Worked problems on a nanobody against a DUF1659 domain-containing protein

The target is a DUF1659 domain-containing protein from Bacillaceae; the stretch shown may be one domain of it.

Target sequence: MAVTNKLDTNIRLVYEAGQDEDGKMIVKRKSYNNVNIDATADDIFSAAQALASLCSLPLFTIERNDVTEIIE

Starting nanobody, numbered sequentially along the chain shown: DVQLVESGGGLVQPGGSLRLSCAASESISSIIALAWYRQGPGEQRELVAVIVSPVGAYYADSVKGRFTISRDNAKNMVYLLMSNLRPEDTAVYYCNRDISGPWGQGTQVTVSS

Folding the sequences together gives this model.
């Protein structure tokens, strides 16, 4: 029976950085690596809001990326 | 529910130093982000520093190079070491894990000759 193990978590704060010629939003991302794999969405949201207050660009969304392995 | 109580404020001359302390009612080892905010007279509350464990510490431009945030999980403490203080650093300082609250009473720092 195969199982999954979470190996790593990083987060990306996605900021609005203007619009292109066609009116589509340009985004800028800042990545923060080595986030605790057991961090909750609430923990990450709180951290991201604090980090976002250091940037003049408006925060659009927060992305969580988990790396998992599948093993037997 | 983690309660955070600020202390260590006071009156200091320009160029002086203070270390603020933030005591937690419970273990902080699982909390990934802890921060110091401040609110000056007639101003909105602003972030001063945030420590995101184990990623690193980040600072507002106005205090970068002068302030250092740290945490001691064994003692359930968060610290803000403030150096080369200026009159514009005068504010009530708050320690917090969640910008939406709840907020403590804070600790007053006054920089004046």
């Amino acid at each position: 029976m195969a199982v999954t193990n979470k190996l790593d978590t990083n987060i990306r704060l996605v900021y609005e950085a203007g619009q292109d010629e066609d009116g589509k939003m340009i985004v800028k991302r800042k990545s923060y690596n080595n986030v605790n794999i057991d961090a909750t969405a609430d923990d990450i949201f709180s951290a991201a809001q604090a980090l976002a207050s250091l940037c003049s660009l408006p925060l659009f969304t927060i992305e969580r990326n988990d790396v998992t392995e599948i093993i037997e | 529910d983690v309660q955070l109580v600020e202390s260590g404020g006071g009156l200091v001359q320009p160029g002086g130093s203070l270390r603020l302390s933030c005591a937690a009612s419970e273990s902080i080892s699982s909390i990934i982000a802890l921060a110091w905010y401040r609110q000056g007279p007639g101003e909105q509350r602003e972030l001063v520093a945030v420590i995101v464990s184990p990623v690193g510490a980040y600072y507002a431009d106005s205090v970068k190079g002068r302030f250092t945030i740290s945490r001691d999980n064994a003692k359930n403490m968060v610290y803000l070491l403030m150096s080369n203080l200026r009159p514009e650093d005068t504010a009530v300082y708050y320690c917090n894990r969640d910008i939406s609250g709840p907020w403590g009473q804070g600790t007053q720092v006054t920089v004046s000759s």

Every structure and every binding outcome below comes from a structure prediction model, not from a laboratory measurement, so whether any of these nanobodies really binds is unknown.

1. Problem. The starting nanobody is the parent sequence. Its Asp98, in CDR3, lies at the edge of the interface and makes only slight contact with the target's Ser46. The substitution is D98L, which trades a charged side chain for a greasy one of similar size. What happens to predicted binding?
Solution. Predicted binding is much weaker, and the parent sequence stays as it was. The model gives no reliable placement for Leu98, so there are no new contacts to read. A likely reason is polarity: leucine can neither carry a charge nor form a hydrogen bond beside the target's polar serine.

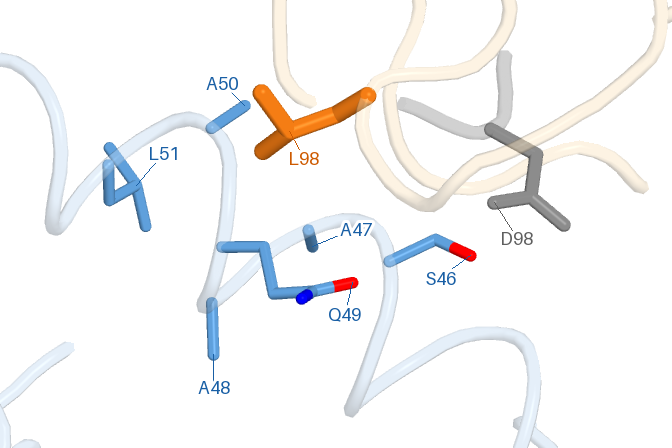
Close-up of D98L laid onto the earlier design's pose, with the old side chain gray, the new one orange and target residues including Ser46, Ala47 and Gln49 blue. The close-ups each come from a single predicted structure, whose polar contacts are dashed; the text goes by what most predictions agree on, which may be fewer bonds.

2. Problem. Val55 sits in CDR2, where it packs against the target's Tyr32 and Val35. The substitution V55F puts an aromatic ring in place of this compact side chain. Does the larger greasy surface help?
Solution. No: predicted binding is weaker, and V55F is set aside. Phe55 has no dependable modelled position. Since phenylalanine keeps the greasy character, its extra size is the more likely difficulty.

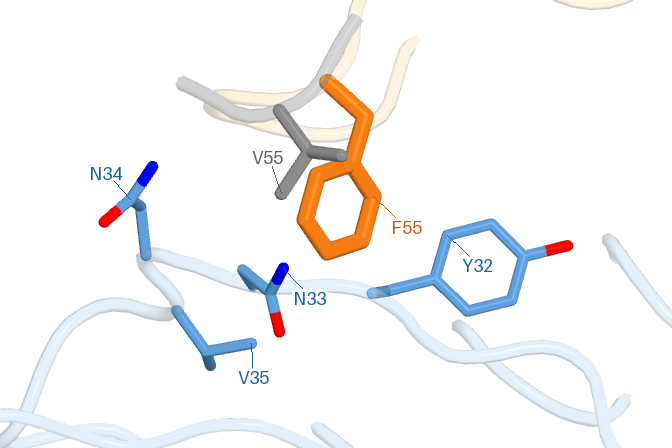
Close-up of V55F with the target's Tyr32, Asn33, Asn34 and Val35.

3. Problem. In CDR1, Ile32 of the nanobody packs on four target residues: Ala39, Asp43, Ile44 and Ala47. The substitution I32N replaces it with a polar amide. Can the site accept that?
Solution. The prediction is for weaker binding, so the parent sequence is unchanged. No trustworthy pose is available for Asn32. The old residue's neighbours include the greasy side chains of Ala39, Ile44 and Ala47, and asparagine probably pays a cost for burying its amide near them without a greasy surface to offer in return.

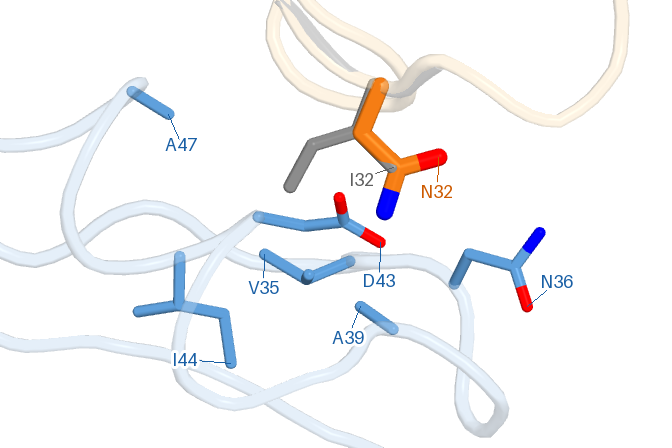
Close-up of I32N laid onto the earlier design's pose, with target residues including Ala39, Asp43, Ile44 and Ala47.

4. Problem. Next to it in CDR1, Ala33 rests on the target's Ala47, one small side chain against another. The substitution is A33Q, which is both longer and polar. Is there room for it, and use for its amide?
Solution. Apparently not, because predicted binding is weaker and Ala33 is kept. The model does not settle on a confident position for Gln33. A long polar chain is probably a poor partner for a small greasy alanine, although size and polarity change together here and cannot be separated.

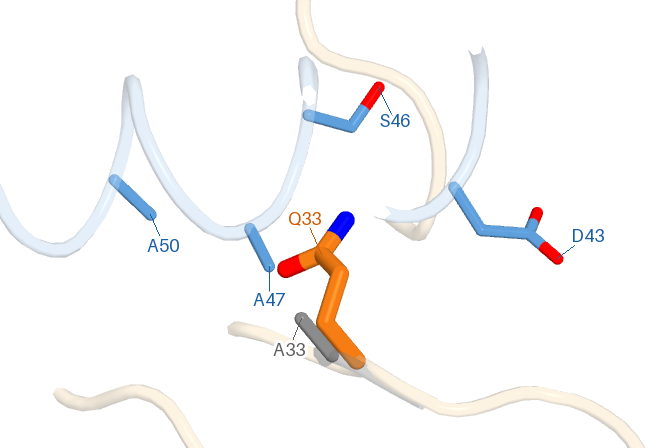
Close-up of A33Q with the target's Asp43, Ser46, Ala47 and Ala50.

5. Problem. Ser30, also in CDR1, is at the margin of the interface and only grazes the target's Asp43. The substitution S30D brings a negative charge towards a residue that is itself negative. Does the charge matter?
Solution. Predicted binding is about the same, and the parent sequence is retained. Asp30 still makes no more than glancing contact with the target's Asp43. Like charges would be expected to repel, but the contact is probably too slight for that to count.

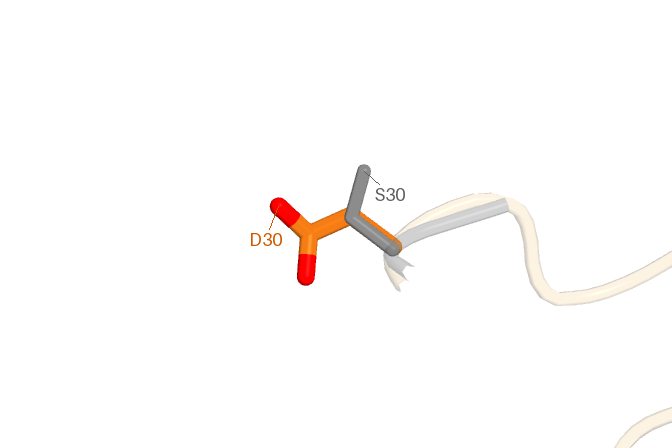
Close-up of S30D, where no target residue is near enough to be drawn.

6. Problem. Back in CDR2, Val55 still packs on the target's Tyr32 and Val35. The substitution V55T keeps nearly the same size and branched shape but exchanges a methyl group for a hydroxyl. What does that small change do?
Solution. Predicted binding is essentially unchanged, so V55T is not carried forward. Thr55 now packs on the target's Asn34 in place of Tyr32 and Val35, while the nanobody's Ile32 picks up a contact with the target's Asn36. The similar size of the two side chains may be why the exchange is tolerated.

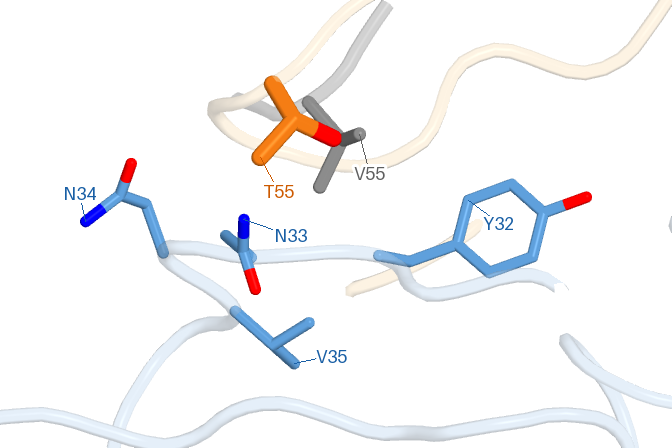
Close-up of V55T with the target's Tyr32, Asn33, Asn34 and Val35.

7. Problem. Return to Ile32 in CDR1, packed on the target's Ala39, Asp43, Ile44 and Ala47. The substitution I32M keeps a greasy side chain but makes it longer, unbranched and more flexible. Is shape alone enough to matter?
Solution. Predicted binding is much stronger, and the nanobody with Met32 becomes the parent sequence. Met32 keeps Asp43, Ile44 and Ala47, drops Ala39 and reaches the target's Val35. The salt bridge between the nanobody's Arg97 and the target's Asp43 disappears from the model, so the gain comes despite that loss. Methionine's flexibility probably lets it settle better among these mostly greasy neighbours.

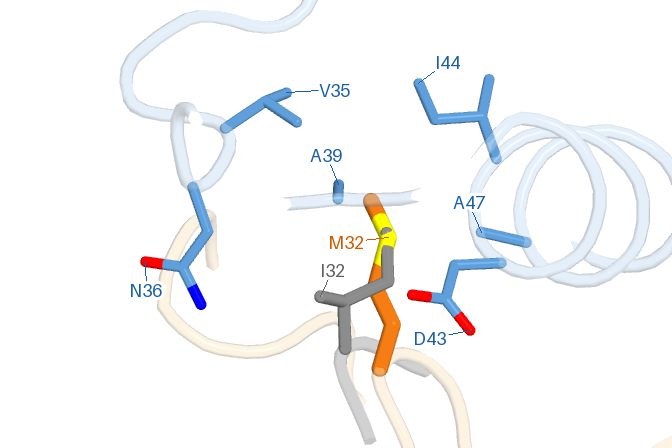
Close-up of I32M with target residues including Val35, Ala39, Asp43, Ile44 and Ala47.

8. Problem. With Met32 in place, Ala33 still sits on the target's Ala47. The substitution A33T adds a little bulk and a hydroxyl. Is this modest enlargement welcome?
Solution. It is: predicted binding is stronger, and the nanobody carrying both Met32 and Thr33 is the new parent sequence. Thr33 keeps the contact with Ala47. Elsewhere, the nanobody's Val52 now packs on Ala47 and its Asp98 hydrogen-bonds to the target's Ser46, whereas Met32 gives up Val35, Ile44 and Ala47 and keeps only Asp43. Threonine is probably small enough to fit here while adding some contact surface, though the shifts around it make the cause hard to pin down.

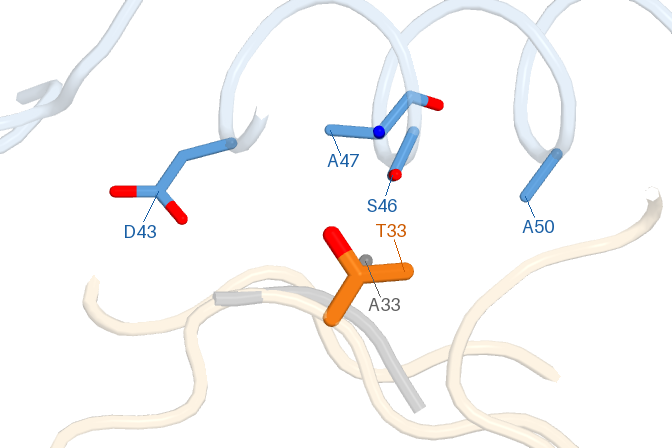
Close-up of A33T with the target's Asp43, Ser46, Ala47 and Ala50.

9. Problem. Thr33 packs on the target's Ala47. The substitution T33L gives the same CDR1 position a larger, wholly greasy side chain. Do more carbon atoms bring more predicted affinity?
Solution. Predicted binding is much weaker, and Thr33 stays. Yet Leu33 touches more of the target, packing on Ser46, Ala47 and Ala50, and the nanobody's framework residue Leu47 also gains Ala50. What goes missing is the hydrogen bond from Asp98 to Ser46. Leucine's bulk may disturb the surrounding fit, and the wider contact evidently does not make up for it.

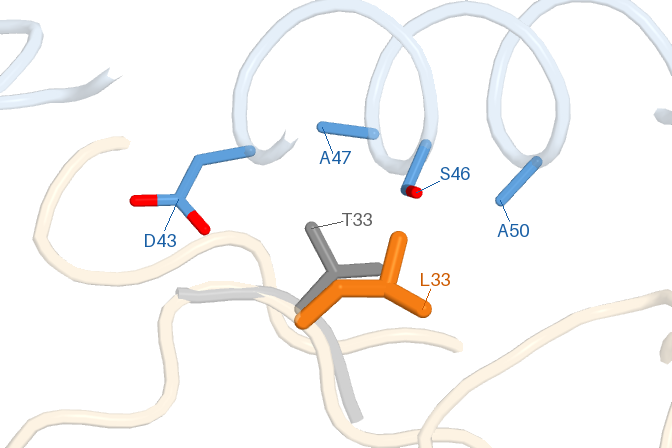
Close-up of T33L with the target's Asp43, Ser46, Ala47 and Ala50.

10. Problem. Val50, in CDR2, lies close to the target's Ala50 and Leu51 but touches them only lightly in the parent sequence. The substitution V50I adds a single carbon. Does it turn a light touch into a useful one?
Solution. The contact does improve, with Ile50 packing on both Ala50 and Leu51, but predicted binding is weaker and Val50 is kept. Two CDR3 contacts vanish: the hydrogen bond from Asp98 to the target's Ser46, and the packing of Ile99 on the target's Gln49. The added bulk may push the neighbouring loop out of its preferred place.

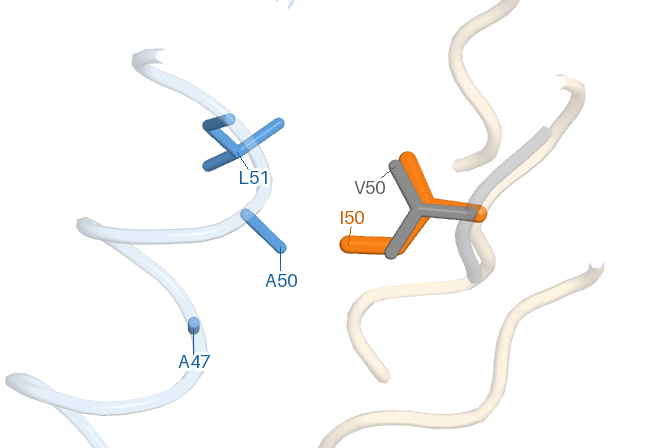
Close-up of V50I with the target's Ala47, Ala50 and Leu51.

11. Problem. Tyr58, towards the end of CDR2, packs on the target's Tyr32 and Leu51. The substitution Y58K swaps an aromatic ring for a flexible chain with a positive charge. Can lysine do the same work?
Solution. Predicted binding is much weaker, so Tyr58 remains. Lys58 packs on Leu51 and Leu54 but no longer on Tyr32. Around it, Met32 regains the target's Ala47 and Pro54 packs on Asn34 and Val35, while Val55 loses Val35. The likely cost is the missing aromatic ring, together with a charge set among leucines.

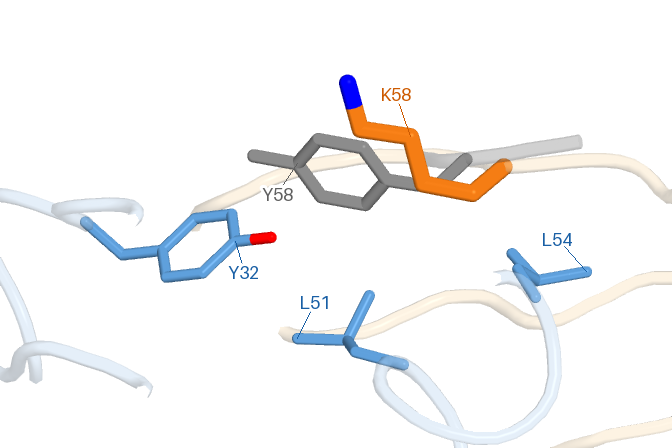
Close-up of Y58K with the target's Tyr32, Leu51 and Leu54.

12. Problem. Thr33 in CDR1, resting on the target's Ala47, is tested again. The substitution T33W installs the largest natural side chain. Can the interface open up to take it?
Solution. The model says no: predicted binding is much weaker, and the parent sequence does not change. Trp33 has no confident placement, so its contacts cannot be described. Sheer size is the probable obstacle.

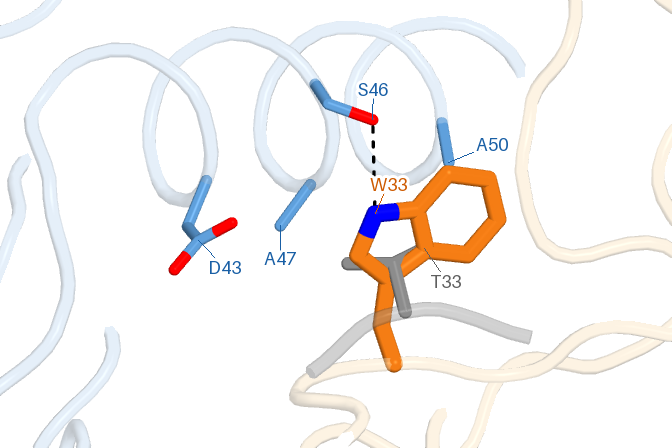
Close-up of T33W with the target's Asp43, Ser46, Ala47 and Ala50.

13. Problem. In the current parent sequence, Asp98 of CDR3 hydrogen-bonds to the target's Ser46. The substitution D98Y removes the charge and brings in a large ring with a hydroxyl. How much depends on the aspartate?
Solution. Less than the hydrogen bond might suggest, since predicted binding is about the same; Asp98 is kept. Tyr98 only brushes Ser46, and the bond is gone. Meanwhile the nanobody's Leu47 and Val50 both pack on the target's Ala50, which may offset the loss.

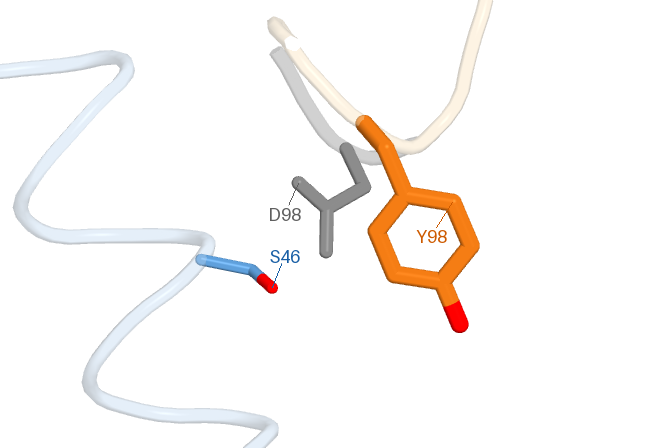
Close-up of D98Y with the target's Ser46.

14. Problem. Val50 in CDR2 makes light contact with the target's Ala50 and Leu51. The substitution V50F places a full aromatic ring there. Is there space for it?
Solution. Probably not. Predicted binding is much weaker, V50F is dropped, and the model cannot place Phe50 with confidence. The side chain is still greasy, which points to its size as the likelier problem.

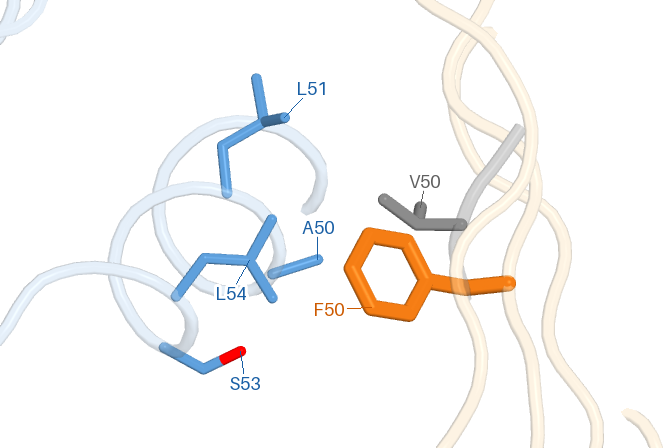
Close-up of V50F with the target's Ala50, Leu51, Ser53 and Leu54.

15. Problem. Tyr58 of CDR2 packs on the target's Tyr32 and Leu51. The substitution Y58W keeps an aromatic side chain but makes it bulkier. Is any aromatic residue good enough?
Solution. Not by this prediction: binding is expected to be much weaker, and Tyr58 stays. No reliable pose emerges for Trp58. Because aromaticity is preserved, the larger double ring is the natural suspect.

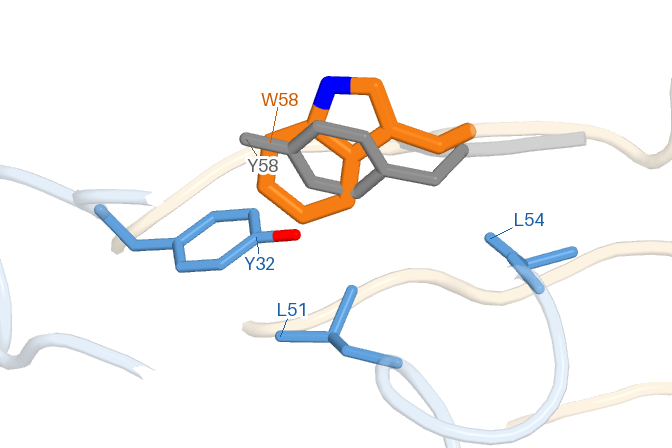
Close-up of Y58W laid onto the earlier design's pose, with the target's Tyr32, Leu51 and Leu54.

16. Problem. At the same CDR2 position, the substitution Y58F removes only the hydroxyl and leaves the ring that packs on the target's Tyr32 and Leu51. Does that hydroxyl earn its place?
Solution. There is little sign of it. Predicted binding is about the same, and the parent sequence keeps its tyrosine. Phe58 packs on the same two target residues, so the ring probably supplies most of what matters here.

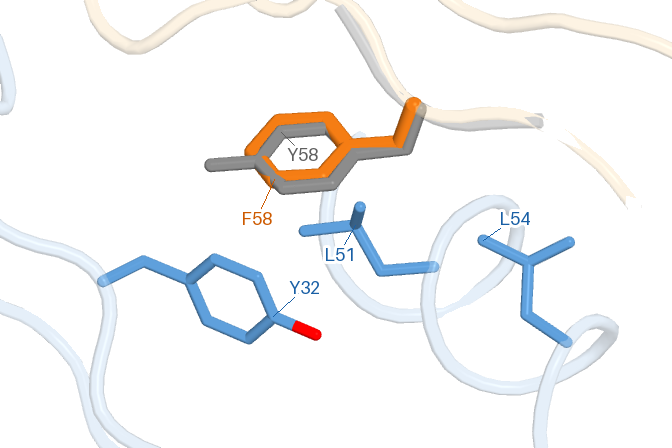
Close-up of Y58F with the target's Tyr32, Leu51 and Leu54.

17. Problem. Met32 in CDR1 now packs on the target's Asp43 alone. The substitution M32W offers a broad aromatic surface that could cover more of the target. Does wider coverage pay?
Solution. Coverage grows, but predicted binding is much weaker and Met32 is retained. Trp32 packs on Val35, Asn36, Ala39 and Asp43, and the nanobody's Val50 gains Ala50, while the hydrogen bond from Asp98 to Ser46 is lost. That one loss does not clearly explain so large a drop; tryptophan's rigid bulk may be part of it.

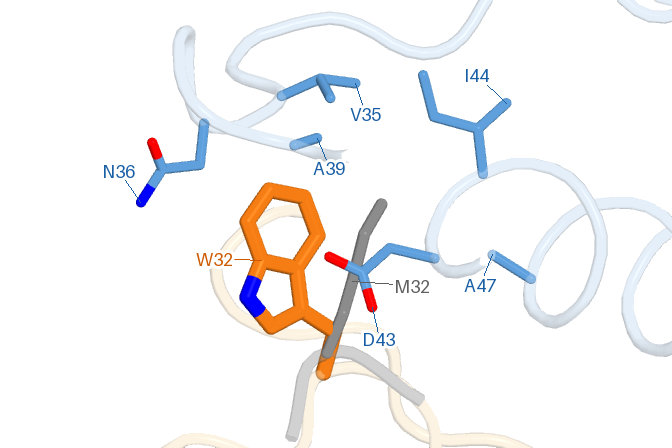
Close-up of M32W with target residues including Val35, Asn36, Ala39 and Asp43.

18. Problem. Val55 in CDR2 packs on the target's Tyr32 and Val35. The substitution V55S makes the side chain smaller and polar. Can hydrogen bonding replace greasy packing?
Solution. Not fully, as predicted binding is weaker and Val55 is kept. Ser55 does form hydrogen bonds, one from its side chain to the backbone of the target's Asn33 and one between its own backbone and that of Asn34. Met32 also gains Val35, Ala39 and Ile44. Still, serine has lost the packing on Tyr32 and Val35, and its small size probably leaves that spot underfilled.

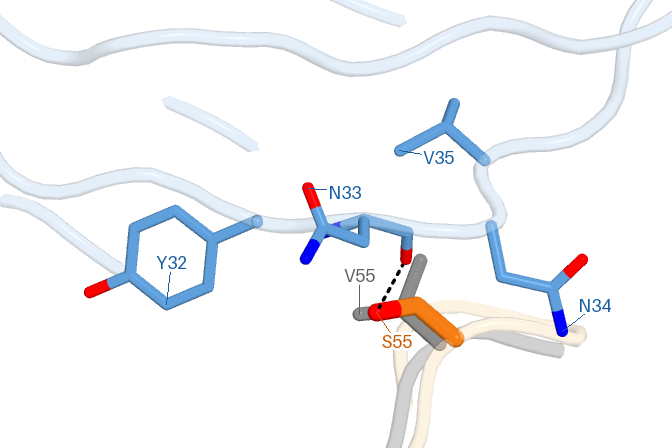
Close-up of V55S with the target's Tyr32, Asn33, Asn34 and Val35.

19. Problem. Met32 in CDR1 packs on the target's Asp43. The substitution M32I restores the starting nanobody's isoleucine, but now beside Thr33. Is methionine still needed in this company?
Solution. Yes, as far as the model can tell: predicted binding is much weaker, and Met32 stays. Ile32 packs on Ala39 and Asp43, and Val50 gains Ala50, but Asp98 loses its hydrogen bond to Ser46. The stiffer, branched side chain probably suits this spot less well, even though it touches one more target residue.

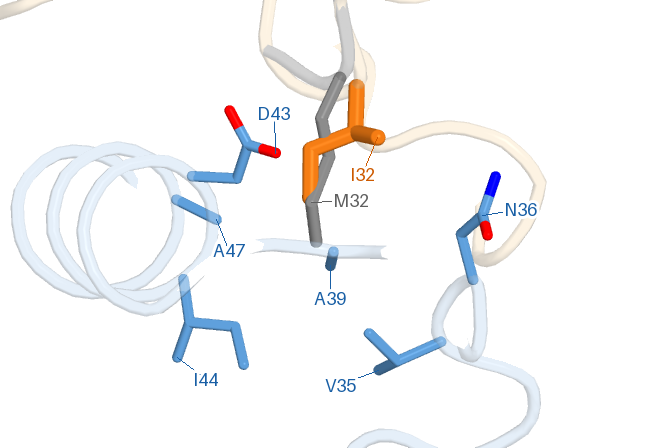
Close-up of M32I with target residues including Ala39, Asp43, Ile44 and Ala47.

The best design overall is therefore the starting nanobody with I32M and A33T, and its predicted binding is much stronger than the start's.

Final sequence: DVQLVESGGGLVQPGGSLRLSCAASESISSIMTLAWYRQGPGEQRELVAVIVSPVGAYYADSVKGRFTISRDNAKNMVYLLMSNLRPEDTAVYYCNRDISGPWGQGTQVTVSS

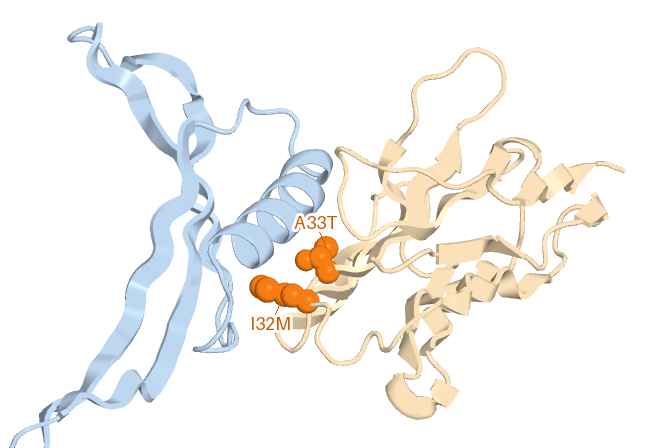
The whole final complex, with the target pale blue, the nanobody pale orange and the side chains that differ from the start shown as orange spheres.

What does this target want from a binder? The predictions favor a snug, mostly greasy surface with size held in check. At position 32, a flexible greasy chain is preferred: methionine outranks isoleucine beside either Ala33 or Thr33, and asparagine and tryptophan both fare poorly. Position 33, over the target's Ala47, calls for something small, with threonine ahead of alanine and with glutamine, leucine and tryptophan all unfavorable. Position 50 does best with valine, since even one extra carbon costs predicted strength.

Position 55 suits a compact, branched side chain, valine or threonine, rather than smaller serine or larger phenylalanine. Position 58 needs a single aromatic ring against the target's Tyr32 and Leu51; tyrosine and phenylalanine serve equally, but lysine and tryptophan do not. At position 98, near the target's Ser46, aspartate and tyrosine are both accepted while leucine is not, though leucine was tried only in the starting nanobody. Position 30 appears indifferent to the one change made there.

The chief thing to avoid is bulk added for the sake of contact. Leu33, Ile50 and Trp32 all touch the target more extensively than the residues they replace, yet all are predicted to bind less well. Leu47, Val52, Pro54 and Ile99 also contact the target in the final model, but none was varied, so their importance remains untested even by prediction.